Designing a nanobody against a prophage tail protein X

An aspartate on a helix, with an arginine one turn away and a tyrosine on a neighbouring strand, marks the site on our target, a p2-like prophage tail protein X from Novispirillaceae. Every structure and binding outcome here comes from computation, with nothing measured at the bench.

Target: MRTYAVDQDGIRLDRVVLDAYGTLAGAYEAVIEANPGLAGRIQALMAGDVVNLPSLPNPVQGAALPQRLFD

Starting nanobody: QVQLAETGGGLVQPGGARTLSCAASESIDSFFAMGWYRQAPGKPRELVAEISRSNLIFYGDSLKGRFTISRDNAANTVNLQMNNLAPEDTALYYCNAKRRTSSGIVEYWGQGTQVTVSS

Here is the predicted structure of the unmutated complex.
Amino acid sequence: MRTYAVDQDGIRLDRVVLDAYGTLAGAYEAVIEANPGLAGRIQALMAGDVVNLPSLPNPVQGAALPQRLFD
Amino acid sequence: QVQLAETGGGLVQPGGARTLSCAASESIDSFFAMGWYRQAPGKPRELVAEISRSNLIFYGDSLKGRFTISRDNAANTVNLQMNNLAPEDTALYYCNAKRRTSSGIVEYWGQGTQVTVSS
């Protein structure tokens, strides 16, 4: 599980999720559930907040391995 | 075809420091996140640190405080500064880059660079 330590006031949770997962779909709800203490601040996190970023099922597998085979 | 090349591994004494560097064959801005994972013998691969294109930093569960990750857009690298190394940090360190596609997230991996901490 990844974590993000908020380093400035006003960071939106949806930006954190988008940066961490590349998408909001399915990820935003999972992050809200993993961070119940942040529910009142999701539009403006505060410096010192810690956001837990749970692992999600299979957005990517080792599909990138084909580049090792491109001889 | 995306290639990631890790450098900076080697043998280091306990308490020492080391900087790993990952050079990408494409602009590092083309990935929404890049980072470092490690795998010690007999253990699962684990996230060390990850940095987003917009400079948000994500850490693995147990590694916060001694390791610092940064982007160097001029050099087109992502760098991991490791301080106060201990034998428990001995592992193969992999660069990872993530790109979003219409069908999901694609991850790219380097071949890995060995860091060995021993007295």
């Amino acid at each position: 599980m990844r974590t993000y330590a908020v380093d400035q006031d006003g960071i939106r949770l949806d930006r954190v999720v988008l940066d961490a997962y590349g998408t909001l779909a399915g990820a935003y709800e999972a992050v809200i559930e993993a961070n119940p203490g942040l529910a009142g601040r999701i539009q403006a996190l505060m410096a010192g907040d810690v956001v837990n970023l749970p692992s999600l099922p299979n957005p990517v597998q080792g599909a990138a391995l084909p580049q090792r085979l491109f001889d | 075809q995306v290639q990631l090349a890790e450098t900076g591994g080697g043998l280091v004494q306990p308490g020492g420091a080391r900087t790993l560097s990952c050079a990408a064959s494409e602009s590092i801005d083309s990935f929404f996140a890049m980072g470092w994972y490690r795998q010690a013998p007999g253990k699962p691969r684990e996230l060390v640190a990850e940095i987003s294109r917009s400079n948000l930093i994500f850490y693995g569960d147990s590694l916060k405080g001694r390791f610092t990750i940064s982007r160097d857009n001029a050099a087109n690298t992502v760098n991991l500064q490791m301080n106060n190394l201990a034998p428990e940090d001995t592992a193969l360190y992999y660069c990872n880059a993530k790109r979003r596609t219409s069908s999901g997230i694609v991850e790219y991996w380097g071949q890995g660079t060995q860091v060995t901490v021993s007295s």

Numbering runs sequentially along each chain, without an antibody scheme. The aspartate is target D19, and the binder's S52 and S54, in CDR2, hydrogen-bond to it. Binder L56 and F58 lie against the adjoining surface around target Y4, while binder E50 forms a salt bridge with target R2. Each round makes one mutation in the current lead, initially this starting design.

Round 1. For F to L at position 32, we'd expect weaker binding than the current lead's. This CDR1 phenylalanine rests on target A20, Y21 and G22 at the helix end, and the leucine variant cannot be placed reliably. Leucine keeps the hydrophobicity, so the flat ring is probably what is missed.

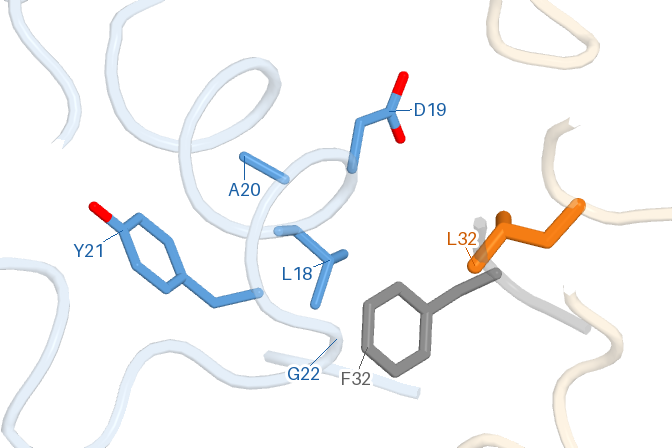
F to L at position 32 beside target A20, Y21 and G22, with the old side chain gray, the new one orange and target residues blue. Here and below, any dashes link polar atoms that lie close in one sampled model; the text goes by what most predictions agree on, which may be fewer bonds.

Round 2. S to Y at position 52 produces far weaker predicted binding. The serine sits against target D19 and hydrogen-bonds to it; with tyrosine, no dependable pose emerges. The hydroxyl survives, but on a large ring that presumably cannot fit so close to the helix.

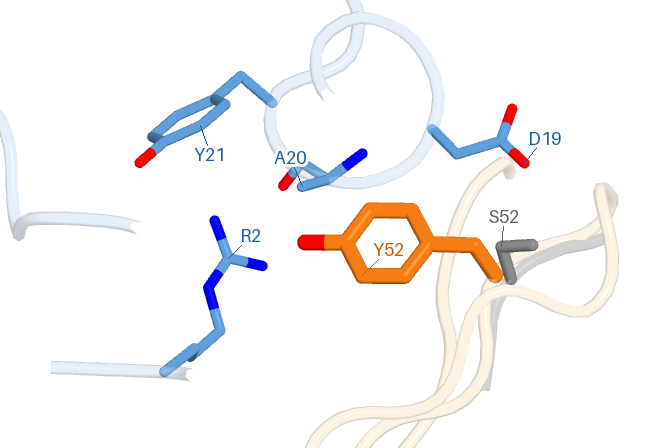
S to Y at position 52 near target D19 and A20, with the variant laid onto the earlier pose.

Round 3. I to F at position 105 leaves the modelled hold about as it was. In CDR3, the isoleucine only grazes target Y21 and P59. Phenylalanine settles against Y21, but binder R100 loses target T23, perhaps an even trade. We keep isoleucine.

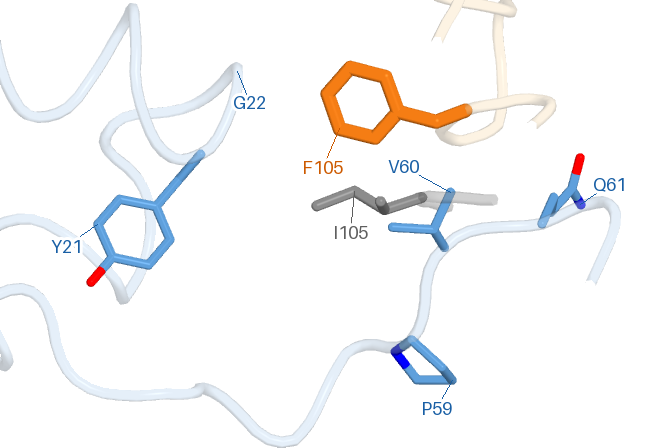
I to F at position 105, near target Y21 and P59.

Round 4. F to H at position 58: predicted binding deteriorates sharply. The phenylalanine lies among target R2, Y4, D19, A20 and L53, bridging strands and helix, and the histidine variant has no trustworthy placement. A smaller, polar ring is probably a poor match for this largely nonpolar packing.

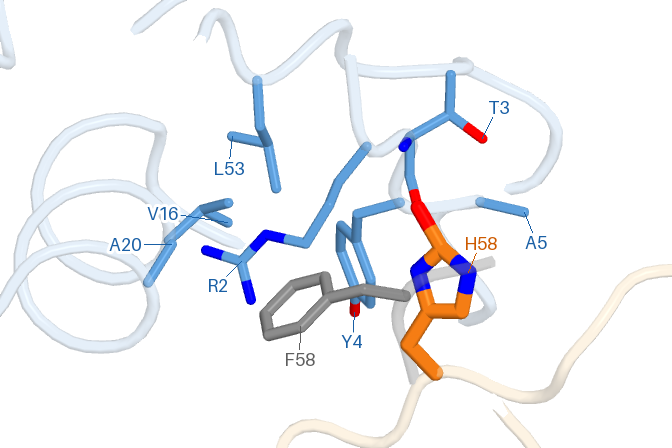
F to H at position 58, among target R2, Y4, A20 and L53.

Round 5. The variant with L to A at position 56 is predicted to bind much worse. Leucine covers target Y4, R15, V16 and D19, whereas alanine leaves the pose uncertain. A lone methyl likely falls short of that surface.

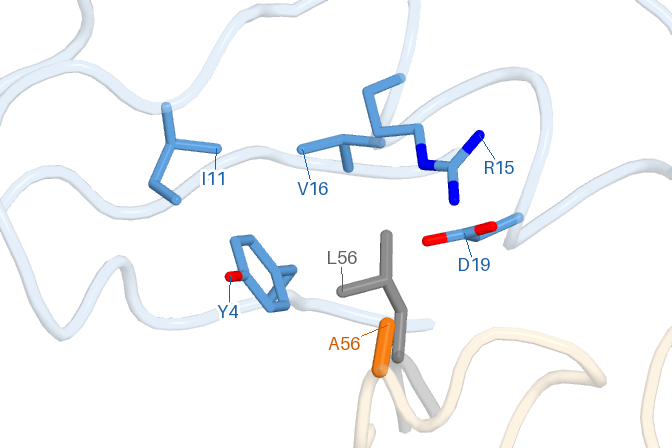
L to A at position 56, facing target Y4, R15, V16 and D19.

Round 6. With Y to K at position 59, computed binding comes out stronger, and this becomes the current lead. Both versions of this CDR2 residue make the same backbone-to-backbone hydrogen bond with target T3, on a strand. Lysine adds no contact, so the interface does not explain the gain.

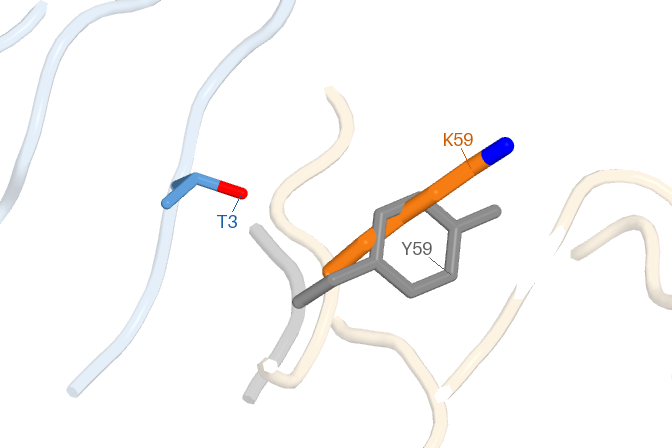
Y to K at position 59, beside target T3.

Round 7. For F to Y at position 58, we'd expect binding weaker than that of the K59 lead. The phenylalanine's fit among target R2, Y4, D19, A20 and L53 gives way to an unreliable pose. The only addition is a hydroxyl, which may lack room or a partner to repay its burial.

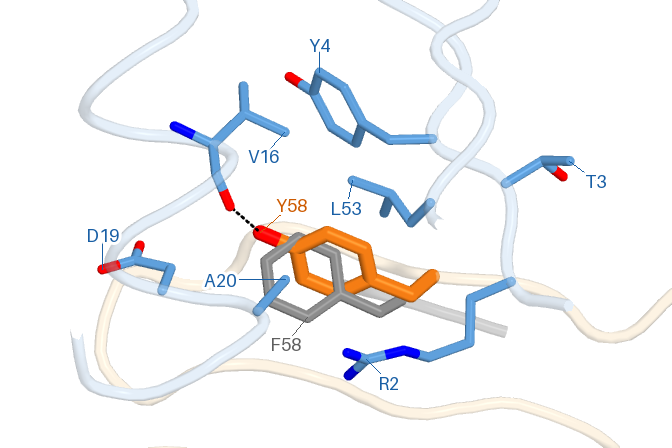
F to Y at position 58, among target R2, Y4, D19, A20 and L53.

Round 8. What S to H at position 52 produces is a large drop in predicted binding. Serine's close hydrogen bond to target D19 is replaced by no convincing arrangement. Histidine can donate a hydrogen bond too, so, as with tyrosine, I suspect bulk.

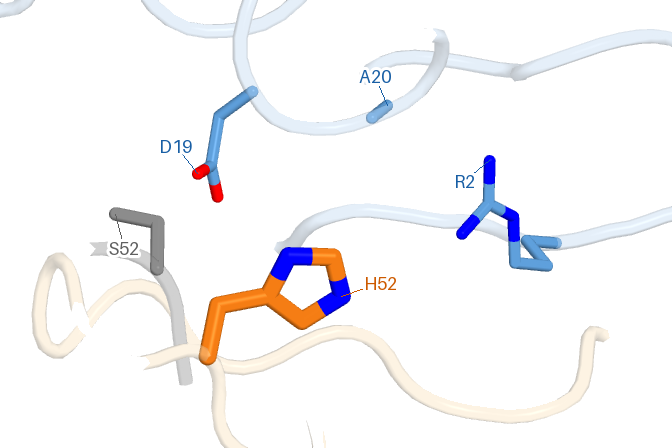
S to H at position 52, next to target D19 and A20.

Round 9. F to D at position 32 leaves the modelled grip far looser. In the current lead the ring lies on target Y21 and G22; with aspartate the complex is poorly defined. Losing the ring and putting a negative charge near target D19 could together explain a steeper fall than leucine's.

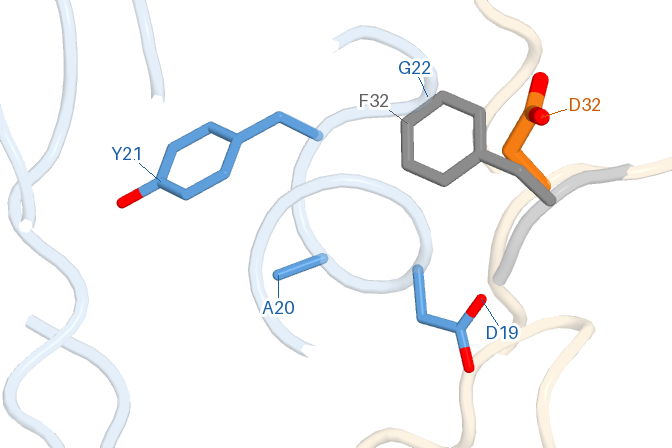
F to D at position 32 near target D19, Y21 and G22, with the variant laid onto the earlier pose.

Round 10. F to H at position 58, now alongside K59: predicted binding again falls steeply. Phenylalanine has the same target partners as before, and histidine again yields no reliable pose. The neighbouring lysine does not rescue the polar ring.

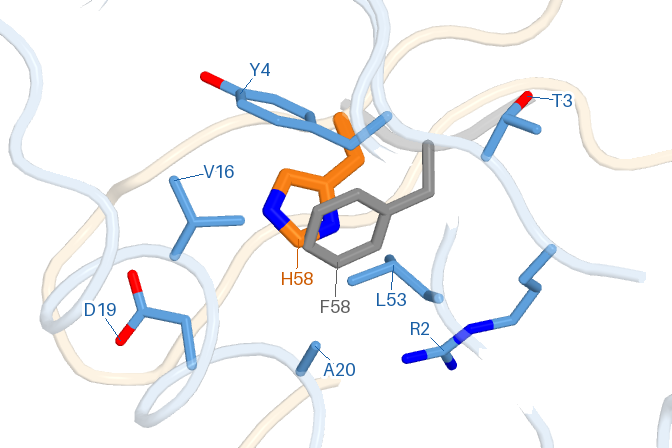
F to H at position 58, among target R2, Y4, D19, A20 and L53.

Round 11. The variant with F to M at position 58 is expected to bind worse. The pose shifts, and methionine keeps target R2, A20 and L53 but lets go of Y4 and D19. Taken with histidine and tyrosine, this suggests the spot needs both a ring's breadth and a nonpolar character.

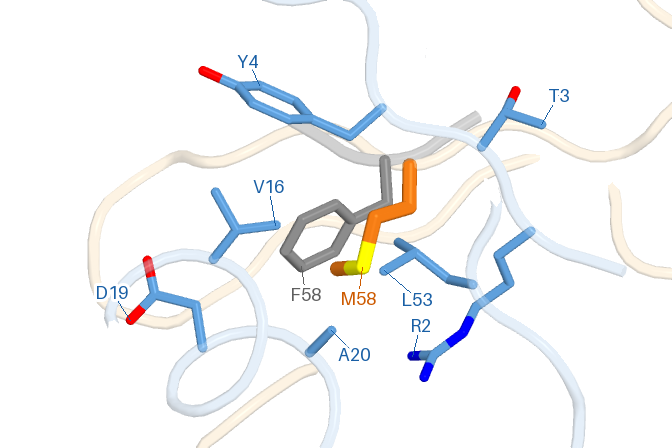
F to M at position 58, with target R2, Y4, D19, A20 and L53.

Round 12. With L to F at position 56, computed binding comes out far stronger, giving a new current lead. Phenylalanine retains leucine's contacts with target Y4, R15, V16 and D19 and also reaches I11. From alanine to leucine to phenylalanine, the trend suggests that filling this hydrophobic patch pays.

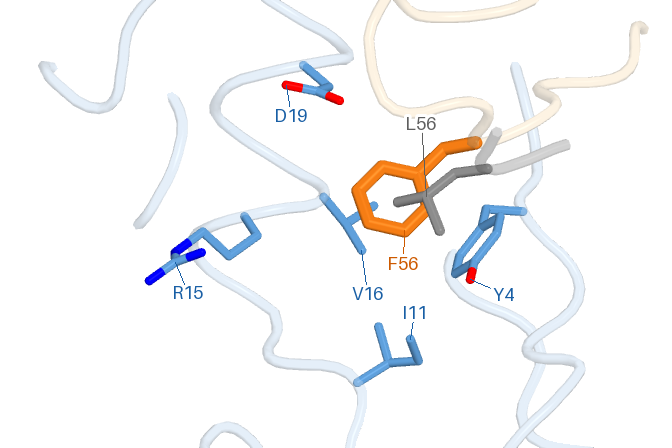
L to F at position 56, against target Y4, I11, R15, V16 and D19.

Round 13. For I to T at position 105, we'd expect binding on par with the current lead's. Isoleucine now rests on target G22, while threonine merely brushes Y21, N58 and Q61. Binder R100 picks up target G22 and T23, possibly compensating. Isoleucine stays.

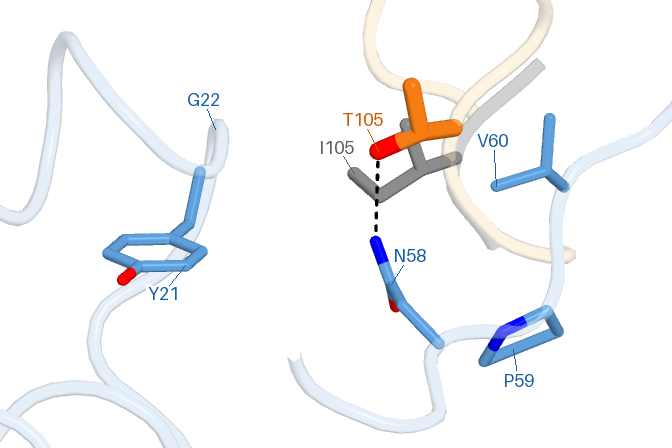
I to T at position 105, near target Y21, G22 and N58.

Round 14. S to G at position 52 produces weaker predicted binding. Glycine loses the hydrogen bond and scarcely meets target D19. The pose shifts: binder N55 and F56 gain backbone hydrogen bonds to D19, and binder F32 reaches target A20, while I105 leaves target G22. These apparently fail to replace the serine hydroxyl, though removing it costs less than a ring did.

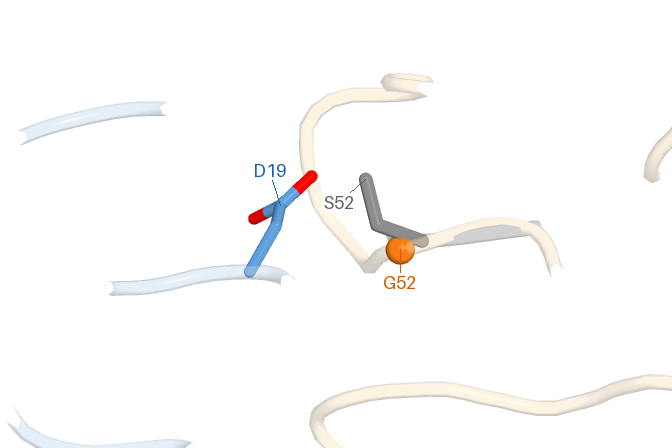
S to G at position 52, facing target D19.

Round 15. R to H at position 100 leaves the predicted hold essentially unchanged. This CDR3 arginine only skims target G22 and T23 in the current lead. In a shifted pose, histidine lies against G22 and hydrogen-bonds to its backbone. An exposed hydrogen bond may gain little over one to water, and we keep arginine.

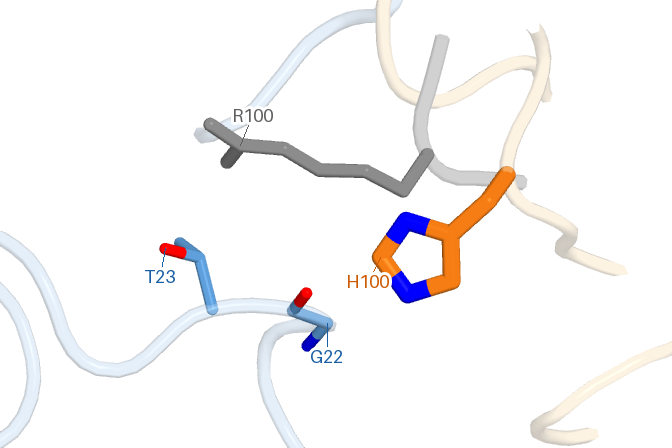
R to H at position 100, beside target G22 and T23.

Round 16. A to L at position 33: predicted binding improves, and the mutation is kept. The CDR1 alanine just reaches target D19, and leucine touches R2, D19 and A20 only lightly. However, the pose shifts, binder F58 gains target V16, and binder K98 no longer sits close to the like-charged target R2. The benefit may therefore be indirect, through better seating.

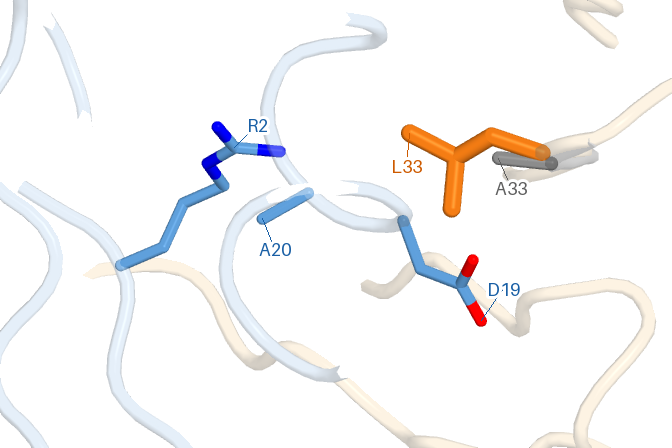
A to L at position 33 near target R2, D19 and A20, with the old binder laid onto the new pose.

This last variant is the best overall, carrying L33, F56 and K59. It is predicted to bind far better than the start, with a confidently modelled interface.

Final nanobody: QVQLAETGGGLVQPGGARTLSCAASESIDSFFLMGWYRQAPGKPRELVAEISRSNFIFKGDSLKGRFTISRDNAANTVNLQMNNLAPEDTALYYCNAKRRTSSGIVEYWGQGTQVTVSS

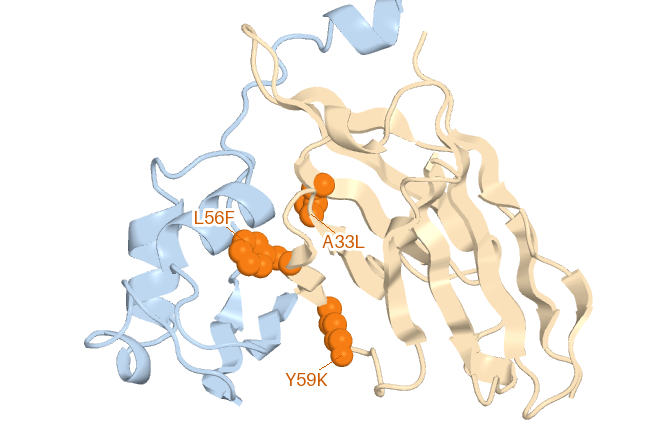
The whole final complex, target pale blue and binder pale orange, with side chains that differ from the start as orange spheres.

For this target, the predictions favor an interface built on CDR2. Target D19 wants a small hydrogen-bond donor, serine, at binder position 52. The surface around target Y4 wants phenylalanine at both 56, reaching target I11, and 58, reaching target A20 and L53. Another phenylalanine at 32 covers the helix end. Binder S54 on D19 and E50 on R2 persist in the final model, though neither was varied.

Leucine at 33 and lysine at 59 are also favored, for less certain reasons, while CDR3 positions 100 and 105 tolerate the substitutions tried without gain. The predictions argue against rings or glycine at 52, a short side chain at 56, polar rings or methionine at 58, and leucine or especially aspartate at 32.